# Trials of an antibody Fv against a dinitrogenase cofactor biosynthesis domain

Our target was a dinitrogenase iron-molybdenum cofactor biosynthesis domain-containing protein from Bacteroidota: MTKVAIPIEKDCLSTHFGLCSHYVVFTIEKSKVVEKVKVKPDFTAIEEFPQWLIGMGVTDVVTYKINPVLIPEFIKSKINVFVGTNQIAPDLLVADYINGKLKSNEEILNS

Our starting binder was this antibody Fv: VH: EVQLVESGGGLVQPGGSLRLSCAASGFNIGDYKLSWVRQAPGKGPEWVANIEPYIDLGHYVDSVKGRFTISRDNAKNSLYLQMNSLRAEDTAVYYCARVDSSDDYIEYWGQGTLVTVSS VL: DIQMTQSPSSLSASVGDRVTVTCRASEFFESELNWYQQKPGKAPKVLIYADNFLESGVPSRFSGSGSGTDFTLTISSLQPEDFATYYCQQAQNNSWTFGQGTKLEIK

Folding the sequences together gives this model.
Amino acid sequence: MTKVAIPIEKDCLSTHFGLCSHYVVFTIEKSKVVEKVKVKPDFTAIEEFPQWLIGMGVTDVVTYKINPVLIPEFIKSKINVFVGTNQIAPDLLVADYINGKLKSNEEILNS
Amino acid sequence: EVQLVESGGGLVQPGGSLRLSCAASGFNIGDYKLSWVRQAPGKGPEWVANIEPYIDLGHYVDSVKGRFTISRDNAKNSLYLQMNSLRAEDTAVYYCARVDSSDDYIEYWGQGTLVTVSS
Amino acid sequence: DIQMTQSPSSLSASVGDRVTVTCRASEFFESELNWYQQKPGKAPKVLIYADNFLESGVPSRFSGSGSGTDFTLTISSLQPEDFATYYCQQAQNNSWTFGQGTKLEIK
């Protein structure tokens, strides 16, 4: 079971993981989305995100930017991280993920 | 210029089936969250089902799960509601609706089509 | 499911009156609340979305307020065209519910 978390602002990918109001979590089974939920963290400390995602069973994060201190914690927890993705609707990002078309641009982390 | 036109309503006996259609114009139906909302005579609206933009994931009110199926055909720019095992309490005007995905409200409603389930 | 209870169920008022309709959720929900107006023989139309934002073309005499479980729609100076039934709606995670409605009639 694959669960992809995407930070959103309104209906599009947010610019920064951890600095947005809402997240969408897609559950994928056998290359199909079987569940989509919008969630809001009840905390503000960035250090709480890894346990929050683990608690929901998240396996992947798709974002544009992310505080680099989170990346080692996500990798340690076996959460894959895609960065520098297009700022489009989360449903399109998850479709690209399923079809193997999602590209990560790690150079965004050096800005 | 956004238009939603429902059709396919009618009189049907309990246990019967009916398929509602909604022809959309002025926008591409695959780009939006869409909804069916029903309203029994003299009652308030009741949400029936949503379908997500770009993907074929539908959501349903508990009373219709397993009986109703929401779907769309992007080539025909049309939304559908397949209704099986109909009951008297399904009697209502059924509205096709376009949802604003940013704030999750119904931005446009169709004119409605009447479904009557009666012996 | 989250139940939405409106009060009053019906209301009589005169042109120029300030009118208030309330909507109470059975439990706290994270999403925002929407308000719709429906006139006889017509589909509903949205007035207010995301608690307090007016839809384009809605007169400024309409306002929304509240949070958590208690929400209010206010018409600051009632006009003849405001006779209608008003519905609140919550939209948390594809489990939408509407209130039962408040019918507004002229005295």

Every structure and outcome here was computed, and nothing was measured. H: and L: mark the binder's heavy and light chains, numbered sequentially, and residues without a prefix belong to the target.

Let's begin with the site, which combined a strand from Val33 to Val39, a helix bearing Asp91 and Leu92, and neighbouring loops. From CDR-H2, H:Tyr54 lay against the helix, H:Ile55 and H:Leu57 rested on the strand, and H:Glu52 formed a salt bridge with Lys36. From CDR-H3, H:Ser102 touched Lys10 and H:Asp104 paired with Lys38. In CDR-L3, L:Asn93 met Val37 and the backbone of Lys38.

A script chose the replacements, and each trial was compared with the best design so far, which we call the parent.

## Methionine in place of H:Tyr54

Methionine in place of H:Tyr54 gave a poorer predicted binder. The tyrosine had packed against Ala89, Asp91 and Leu92, whereas the variant could not be placed reliably on the target. A flexible chain may have been a poor substitute for a broad, rigid ring.

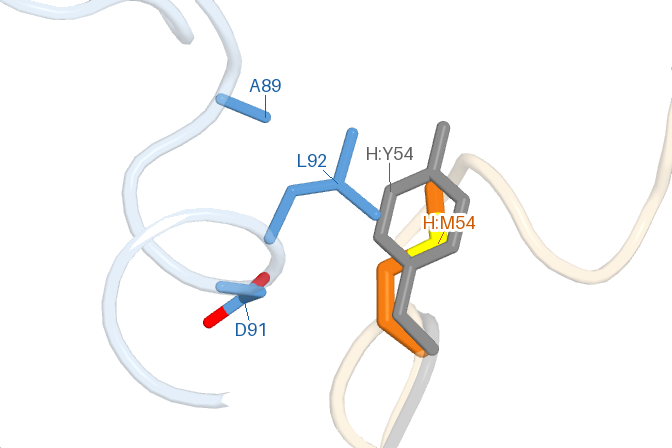
Methionine in place of H:Tyr54 beside Ala89, Asp91 and Leu92, with the old side chain gray, the new one orange and target residues blue. Throughout, dashed lines are the polar contacts of just the one model drawn; the description keeps to bonds found in a majority of the models.

## Tryptophan in place of L:Gln92

With tryptophan in place of L:Gln92, the design was a better predicted binder and became the parent. The glutamine, in CDR-L3, had made no lasting contact. Tryptophan just grazed Lys38 and Val39, and nearby L:Asn94 gained a hydrogen bond to the Lys36 backbone. The larger ring may have helped seat the loop along the strand.

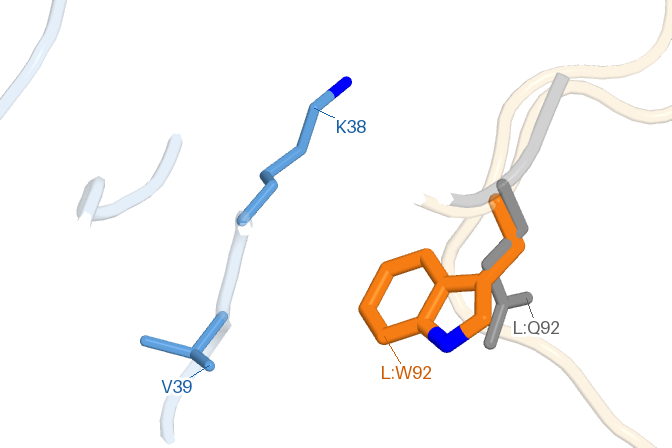
Tryptophan in place of L:Gln92, with Lys38 and Val39.

## Serine in place of L:Ala91

Serine in place of L:Ala91 made an equally good predicted binder, and the parent stayed. Neither residue held a contact with the target, so the added hydroxyl apparently had little to do. Elsewhere H:Ser101 came to touch Asp11, without evident benefit.

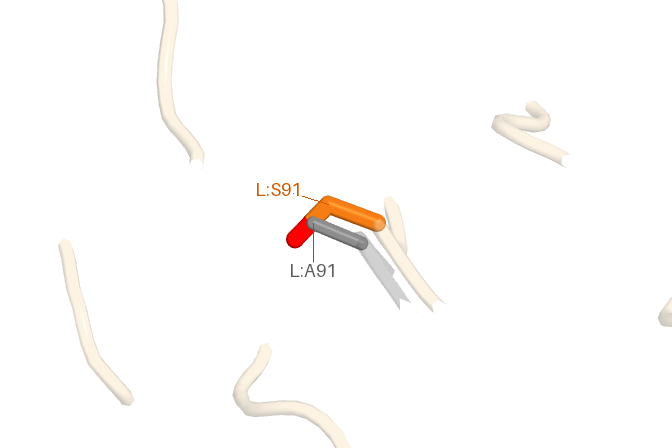
Serine in place of L:Ala91, with no target residue close enough to draw.

## Tryptophan in place of L:Asn94

A far poorer predicted binder came from tryptophan in place of L:Asn94. The asparagine had hydrogen-bonded to the backbone of Lys36, and without it no dependable complex emerged. Notice that the ring which helped at L:92 did harm here, perhaps because this close approach to the backbone left little room for bulk.

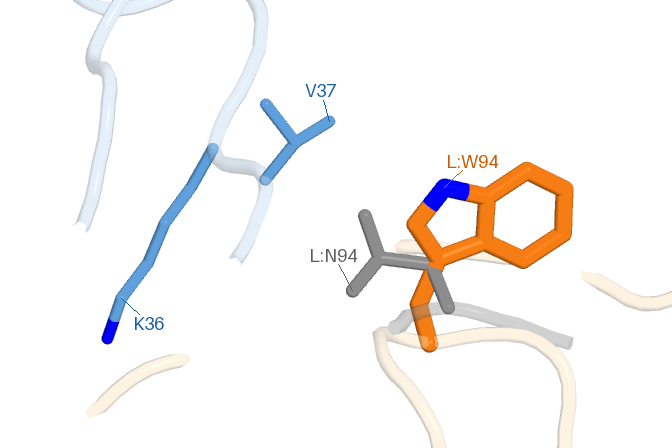
Tryptophan in place of L:Asn94, with Lys36 and Val37.

## Aspartate in place of L:Glu30

Aspartate in place of L:Glu30 left the design neither a better nor a poorer predicted binder, so it was not kept. This CDR-L1 glutamate had leaned on Lys40, and the shorter acid did the same while adding a salt bridge. An exposed ion pair competes with water, which may explain why it brought so little.

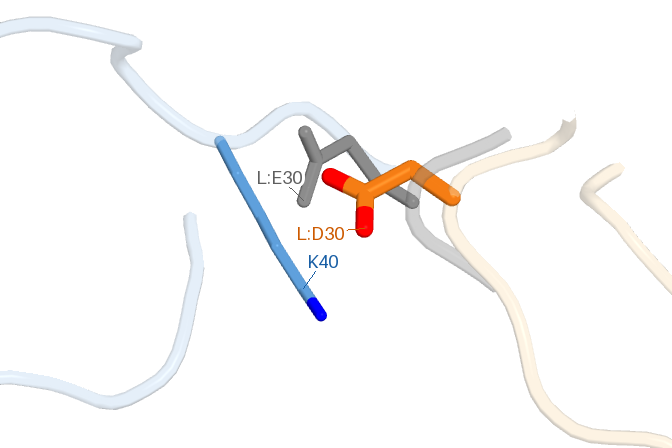
Aspartate in place of L:Glu30, with Lys40.

## Serine in place of H:Leu57

When we had serine in place of H:Leu57, the Fv was a much poorer predicted binder. Leucine had covered Val33, Val34 and Glu35, while the serine variant found no convincing position. A small polar side chain probably could not supply the nonpolar surface that this stretch of strand favored.

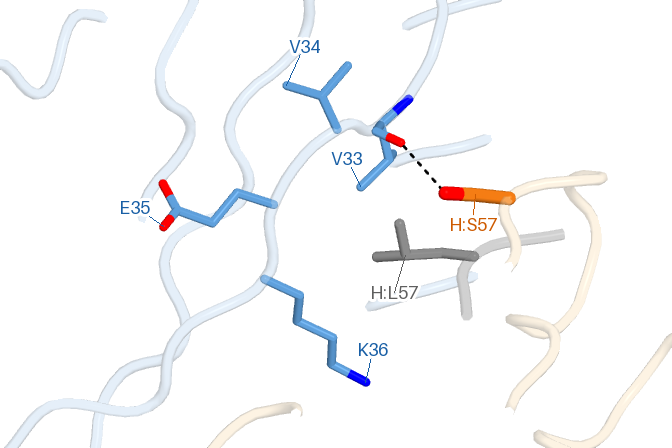
Serine in place of H:Leu57, with Val33, Val34, Glu35 and Lys36.

## Asparagine in place of H:Asp104

The variant with asparagine in place of H:Asp104 was a poorer predicted binder. Aspartate had formed a salt bridge with Lys38, but the neutral amide kept no stable contact. L:Glu32 took up a bridge to that lysine and H:Leu57 touched Lys36, yet these did not compensate. Since the two side chains are so alike in shape, the charge probably mattered.

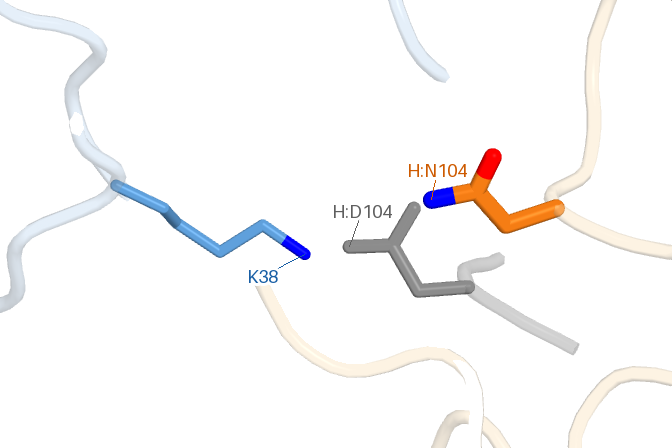
Asparagine in place of H:Asp104, with Lys38.

## Isoleucine in place of H:Tyr54 and aspartate in place of L:Ser31

Together, isoleucine in place of H:Tyr54 and aspartate in place of L:Ser31 yielded a poorer predicted binder. Isoleucine retained Asp91 and Leu92 but lost Ala89, and neither residue at L:31 engaged the target. Elsewhere H:Ile55 reached Phe26, L:Glu30 bridged to Lys40 and L:Glu32 to Lys38. Losing the ring was a plausible cause, given the methionine trial, but we could not separate the two replacements.

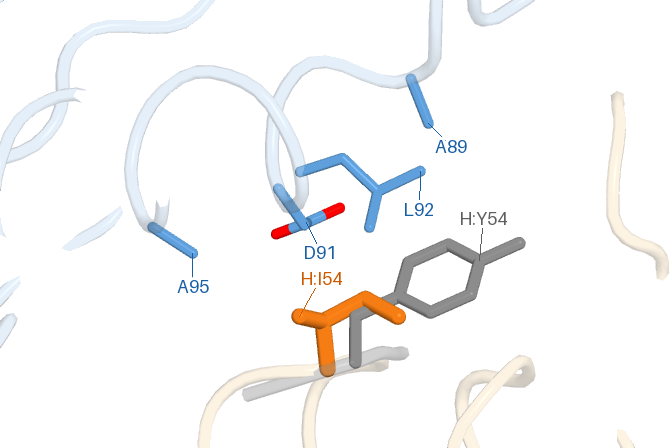
Isoleucine in place of H:Tyr54, with Ala89, Asp91, Leu92 and Ala95.

## Lysine in place of H:Leu57 and glutamine in place of L:Glu30

Lysine in place of H:Leu57, combined with glutamine in place of L:Glu30, produced a far poorer predicted binder. The leucine had rested on Val33 through Glu35 and the glutamate on Lys40, but the variant's placement was too uncertain to read. Lysine put a charge at a nonpolar contact, while glutamine removed an acid beside a target lysine. Either could have hurt, though the serine trial had already shown that H:57 was sensitive.

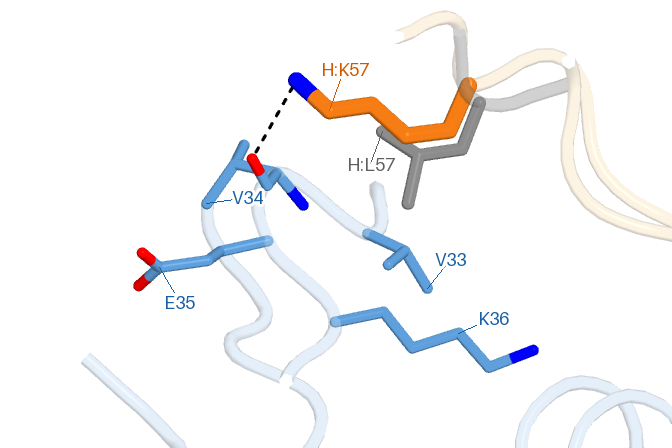
Lysine in place of H:Leu57, with Val33, Val34, Glu35 and Lys36.

## Valine in place of L:Phe29

Valine in place of L:Phe29 made a far better predicted binder, which became the parent. Neither side chain steadily touched the target, so we have to look elsewhere. Salt bridges appeared from L:Glu30 to Lys40, L:Glu32 to Lys38 and H:Asp103 to Lys10, while L:Asn93 let go of Val37 and the Lys38 backbone.

The smaller residue may have let CDR-L1 settle differently. However, both light-chain bridges had also appeared in a poorer variant, so they alone did not explain the gain.

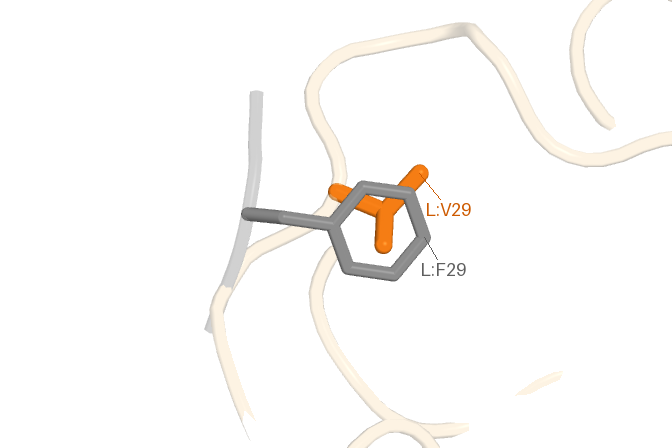
Valine in place of L:Phe29, with the old binder laid onto the new pose and no target residue close enough to draw.

## Phenylalanine in place of H:Tyr54

With phenylalanine in place of H:Tyr54 we had a comparable predicted binder, and tyrosine was retained. Both rings packed against Ala89, Asp91 and Leu92. Set beside methionine and isoleucine, this suggested that the aromatic ring did the work and the hydroxyl was dispensable.

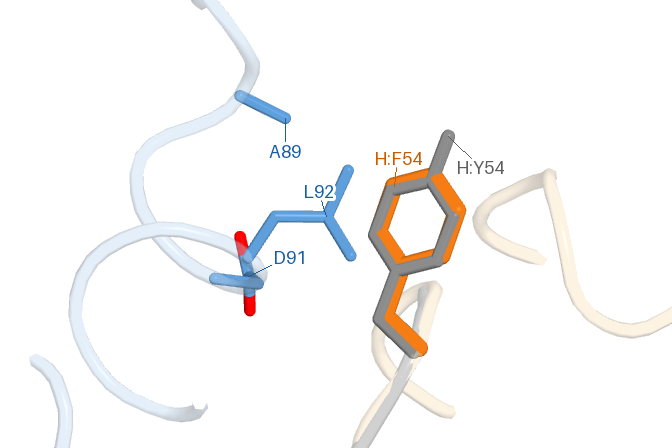
Phenylalanine in place of H:Tyr54, with Ala89, Asp91 and Leu92.

## Leucine in place of H:Ile55 and threonine in place of L:Asn93

A better predicted binder resulted from leucine in place of H:Ile55 together with threonine in place of L:Asn93, and both were carried forward. Leucine kept the isoleucine's contacts with Val33 and Asp91 and also reached Val94. Branching farther from the backbone may have suited the space between strand and helix. L:93 had no persistent contact before or after, but neither replacement was tried alone, so the credit stayed with the pair.

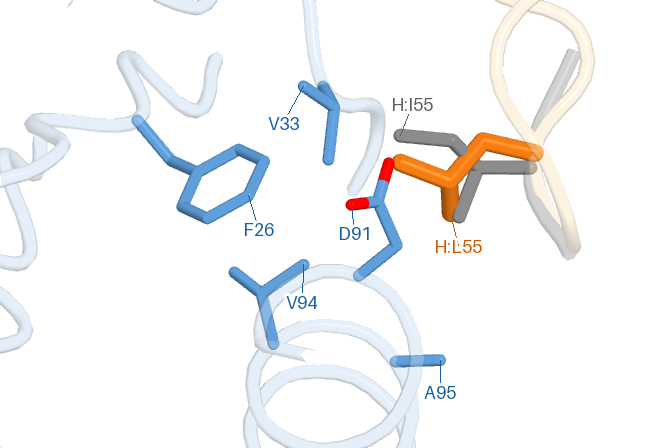
Leucine in place of H:Ile55, with Phe26, Val33, Asp91, Val94 and Ala95.

## Methionine in place of H:Pro53

Methionine in place of H:Pro53 left us with a poorer predicted binder. Both residues touched Asp91, but in the variant H:Ser102 lost Lys10, and L:Glu32 came close to the similarly charged Asp11. Proline restricts the backbone, so removing it may have loosened CDR-H2 and shifted the wider fit.

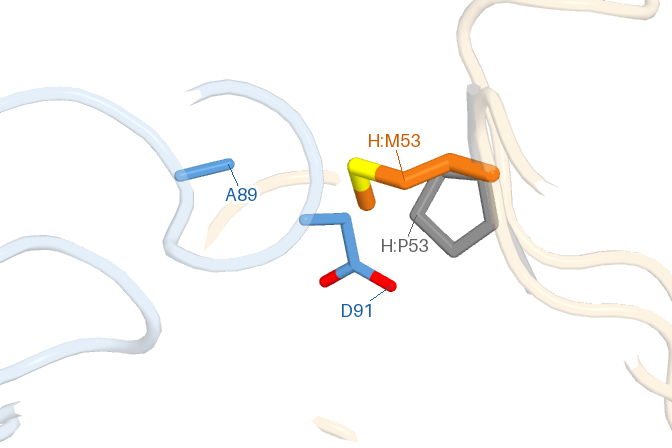
Methionine in place of H:Pro53, with Ala89 and Asp91.

## Aspartate in place of L:Trp92

The design carrying aspartate in place of L:Trp92 was a much poorer predicted binder. By now the tryptophan packed against His22, Lys38 and Val39, and the aspartate variant gave no trustworthy arrangement. An acid might seem attractive near lysines, but their side chains also offer hydrocarbon stems. As the earlier comparison with glutamine suggested, this spot seemed to favor a large ring.

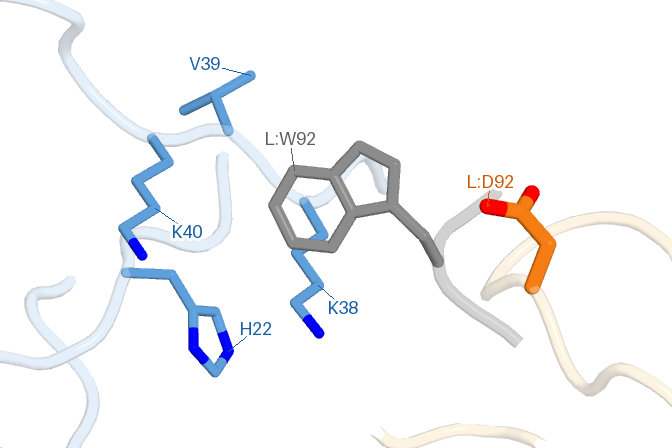
Aspartate in place of L:Trp92, with His22, Lys38, Val39 and Lys40.

## Lysine in place of H:Leu55

Putting lysine in place of H:Leu55 made the Fv a far poorer predicted binder. Leucine had nestled against Val33, Asp91 and Val94, whereas the variant could not be positioned with confidence. The cost of placing a charge between valines presumably outweighed any attraction to Asp91.

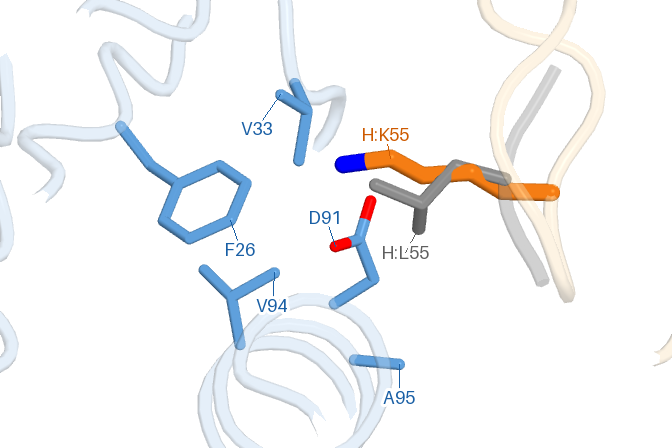
Lysine in place of H:Leu55, laid onto the parent's pose, with Phe26, Val33, Asp91, Val94 and Ala95.

## Valine in place of H:Tyr54 and aspartate in place of L:Glu30

Valine in place of H:Tyr54 and aspartate in place of L:Glu30 together gave a much poorer predicted binder. Valine touched Asp91 and Leu92, as tyrosine did in this parent, and aspartate preserved the packing and salt bridge with Lys40. H:Leu55 gained Phe26, but H:Pro53 lost Asp91 and H:Ser102 lost Lys10. Because the aspartate alone had made little difference in an earlier parent, the missing ring was the likelier cause.

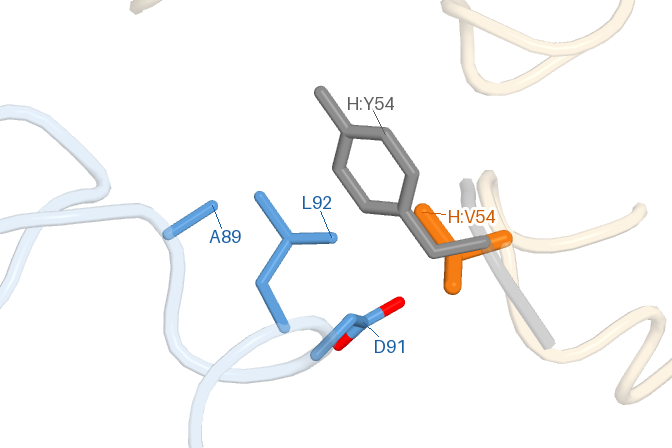
Valine in place of H:Tyr54, with Ala89, Asp91 and Leu92.

## The design and its target

The best design overall carried H:Leu55, L:Val29, L:Trp92 and L:Thr93. It was a far better predicted binder than the start, with a confidently modelled interface.

Its sequence was: VH: EVQLVESGGGLVQPGGSLRLSCAASGFNIGDYKLSWVRQAPGKGPEWVANIEPYLDLGHYVDSVKGRFTISRDNAKNSLYLQMNSLRAEDTAVYYCARVDSSDDYIEYWGQGTLVTVSS VL: DIQMTQSPSSLSASVGDRVTVTCRASEFVESELNWYQQKPGKAPKVLIYADNFLESGVPSRFSGSGSGTDFTLTISSLQPEDFATYYCQQAWTNSWTFGQGTKLEIK

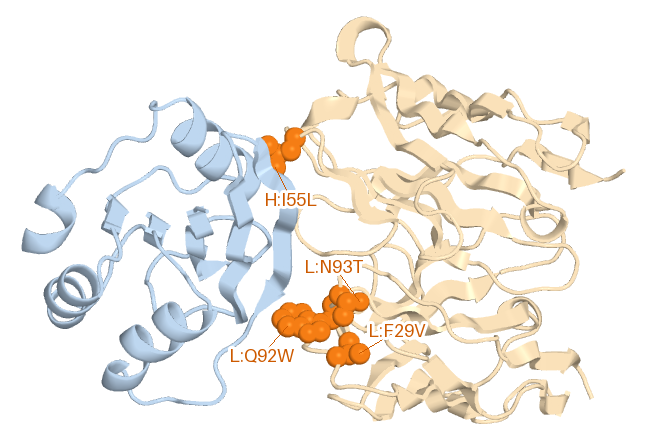
The whole final complex, with the target pale blue, the binder pale orange and side chains that differ from the start as orange spheres.

So what did this target want? In CDR-H2, the predictions favored an aromatic ring at H:54 against Asp91 and Leu92, with proline before it. They favored leucine at H:55, between Val33 and Val94, and at H:57 along the strand. In CDR-L3, they favored tryptophan at L:92 over His22, Lys38 and Val39, and a compact hydrogen-bonding asparagine at L:94 beside Glu35 and the Lys36 backbone.

Around this packing, acids met the target's lysines: H:Glu52 at Lys36, H:Asp103 at Lys10, H:Asp104 and L:Glu32 at Lys38, and either glutamate or aspartate at L:30 beside Lys40. Just off the interface, valine was strongly preferred to phenylalanine at L:29.

The predictions argued against giving up the rings at H:54 and L:92, placing polar or charged side chains at H:55 or H:57, adding bulk at L:94, and neutralizing H:Asp104. They gave little reason to trade a well-packed side chain for the prospect of another salt bridge.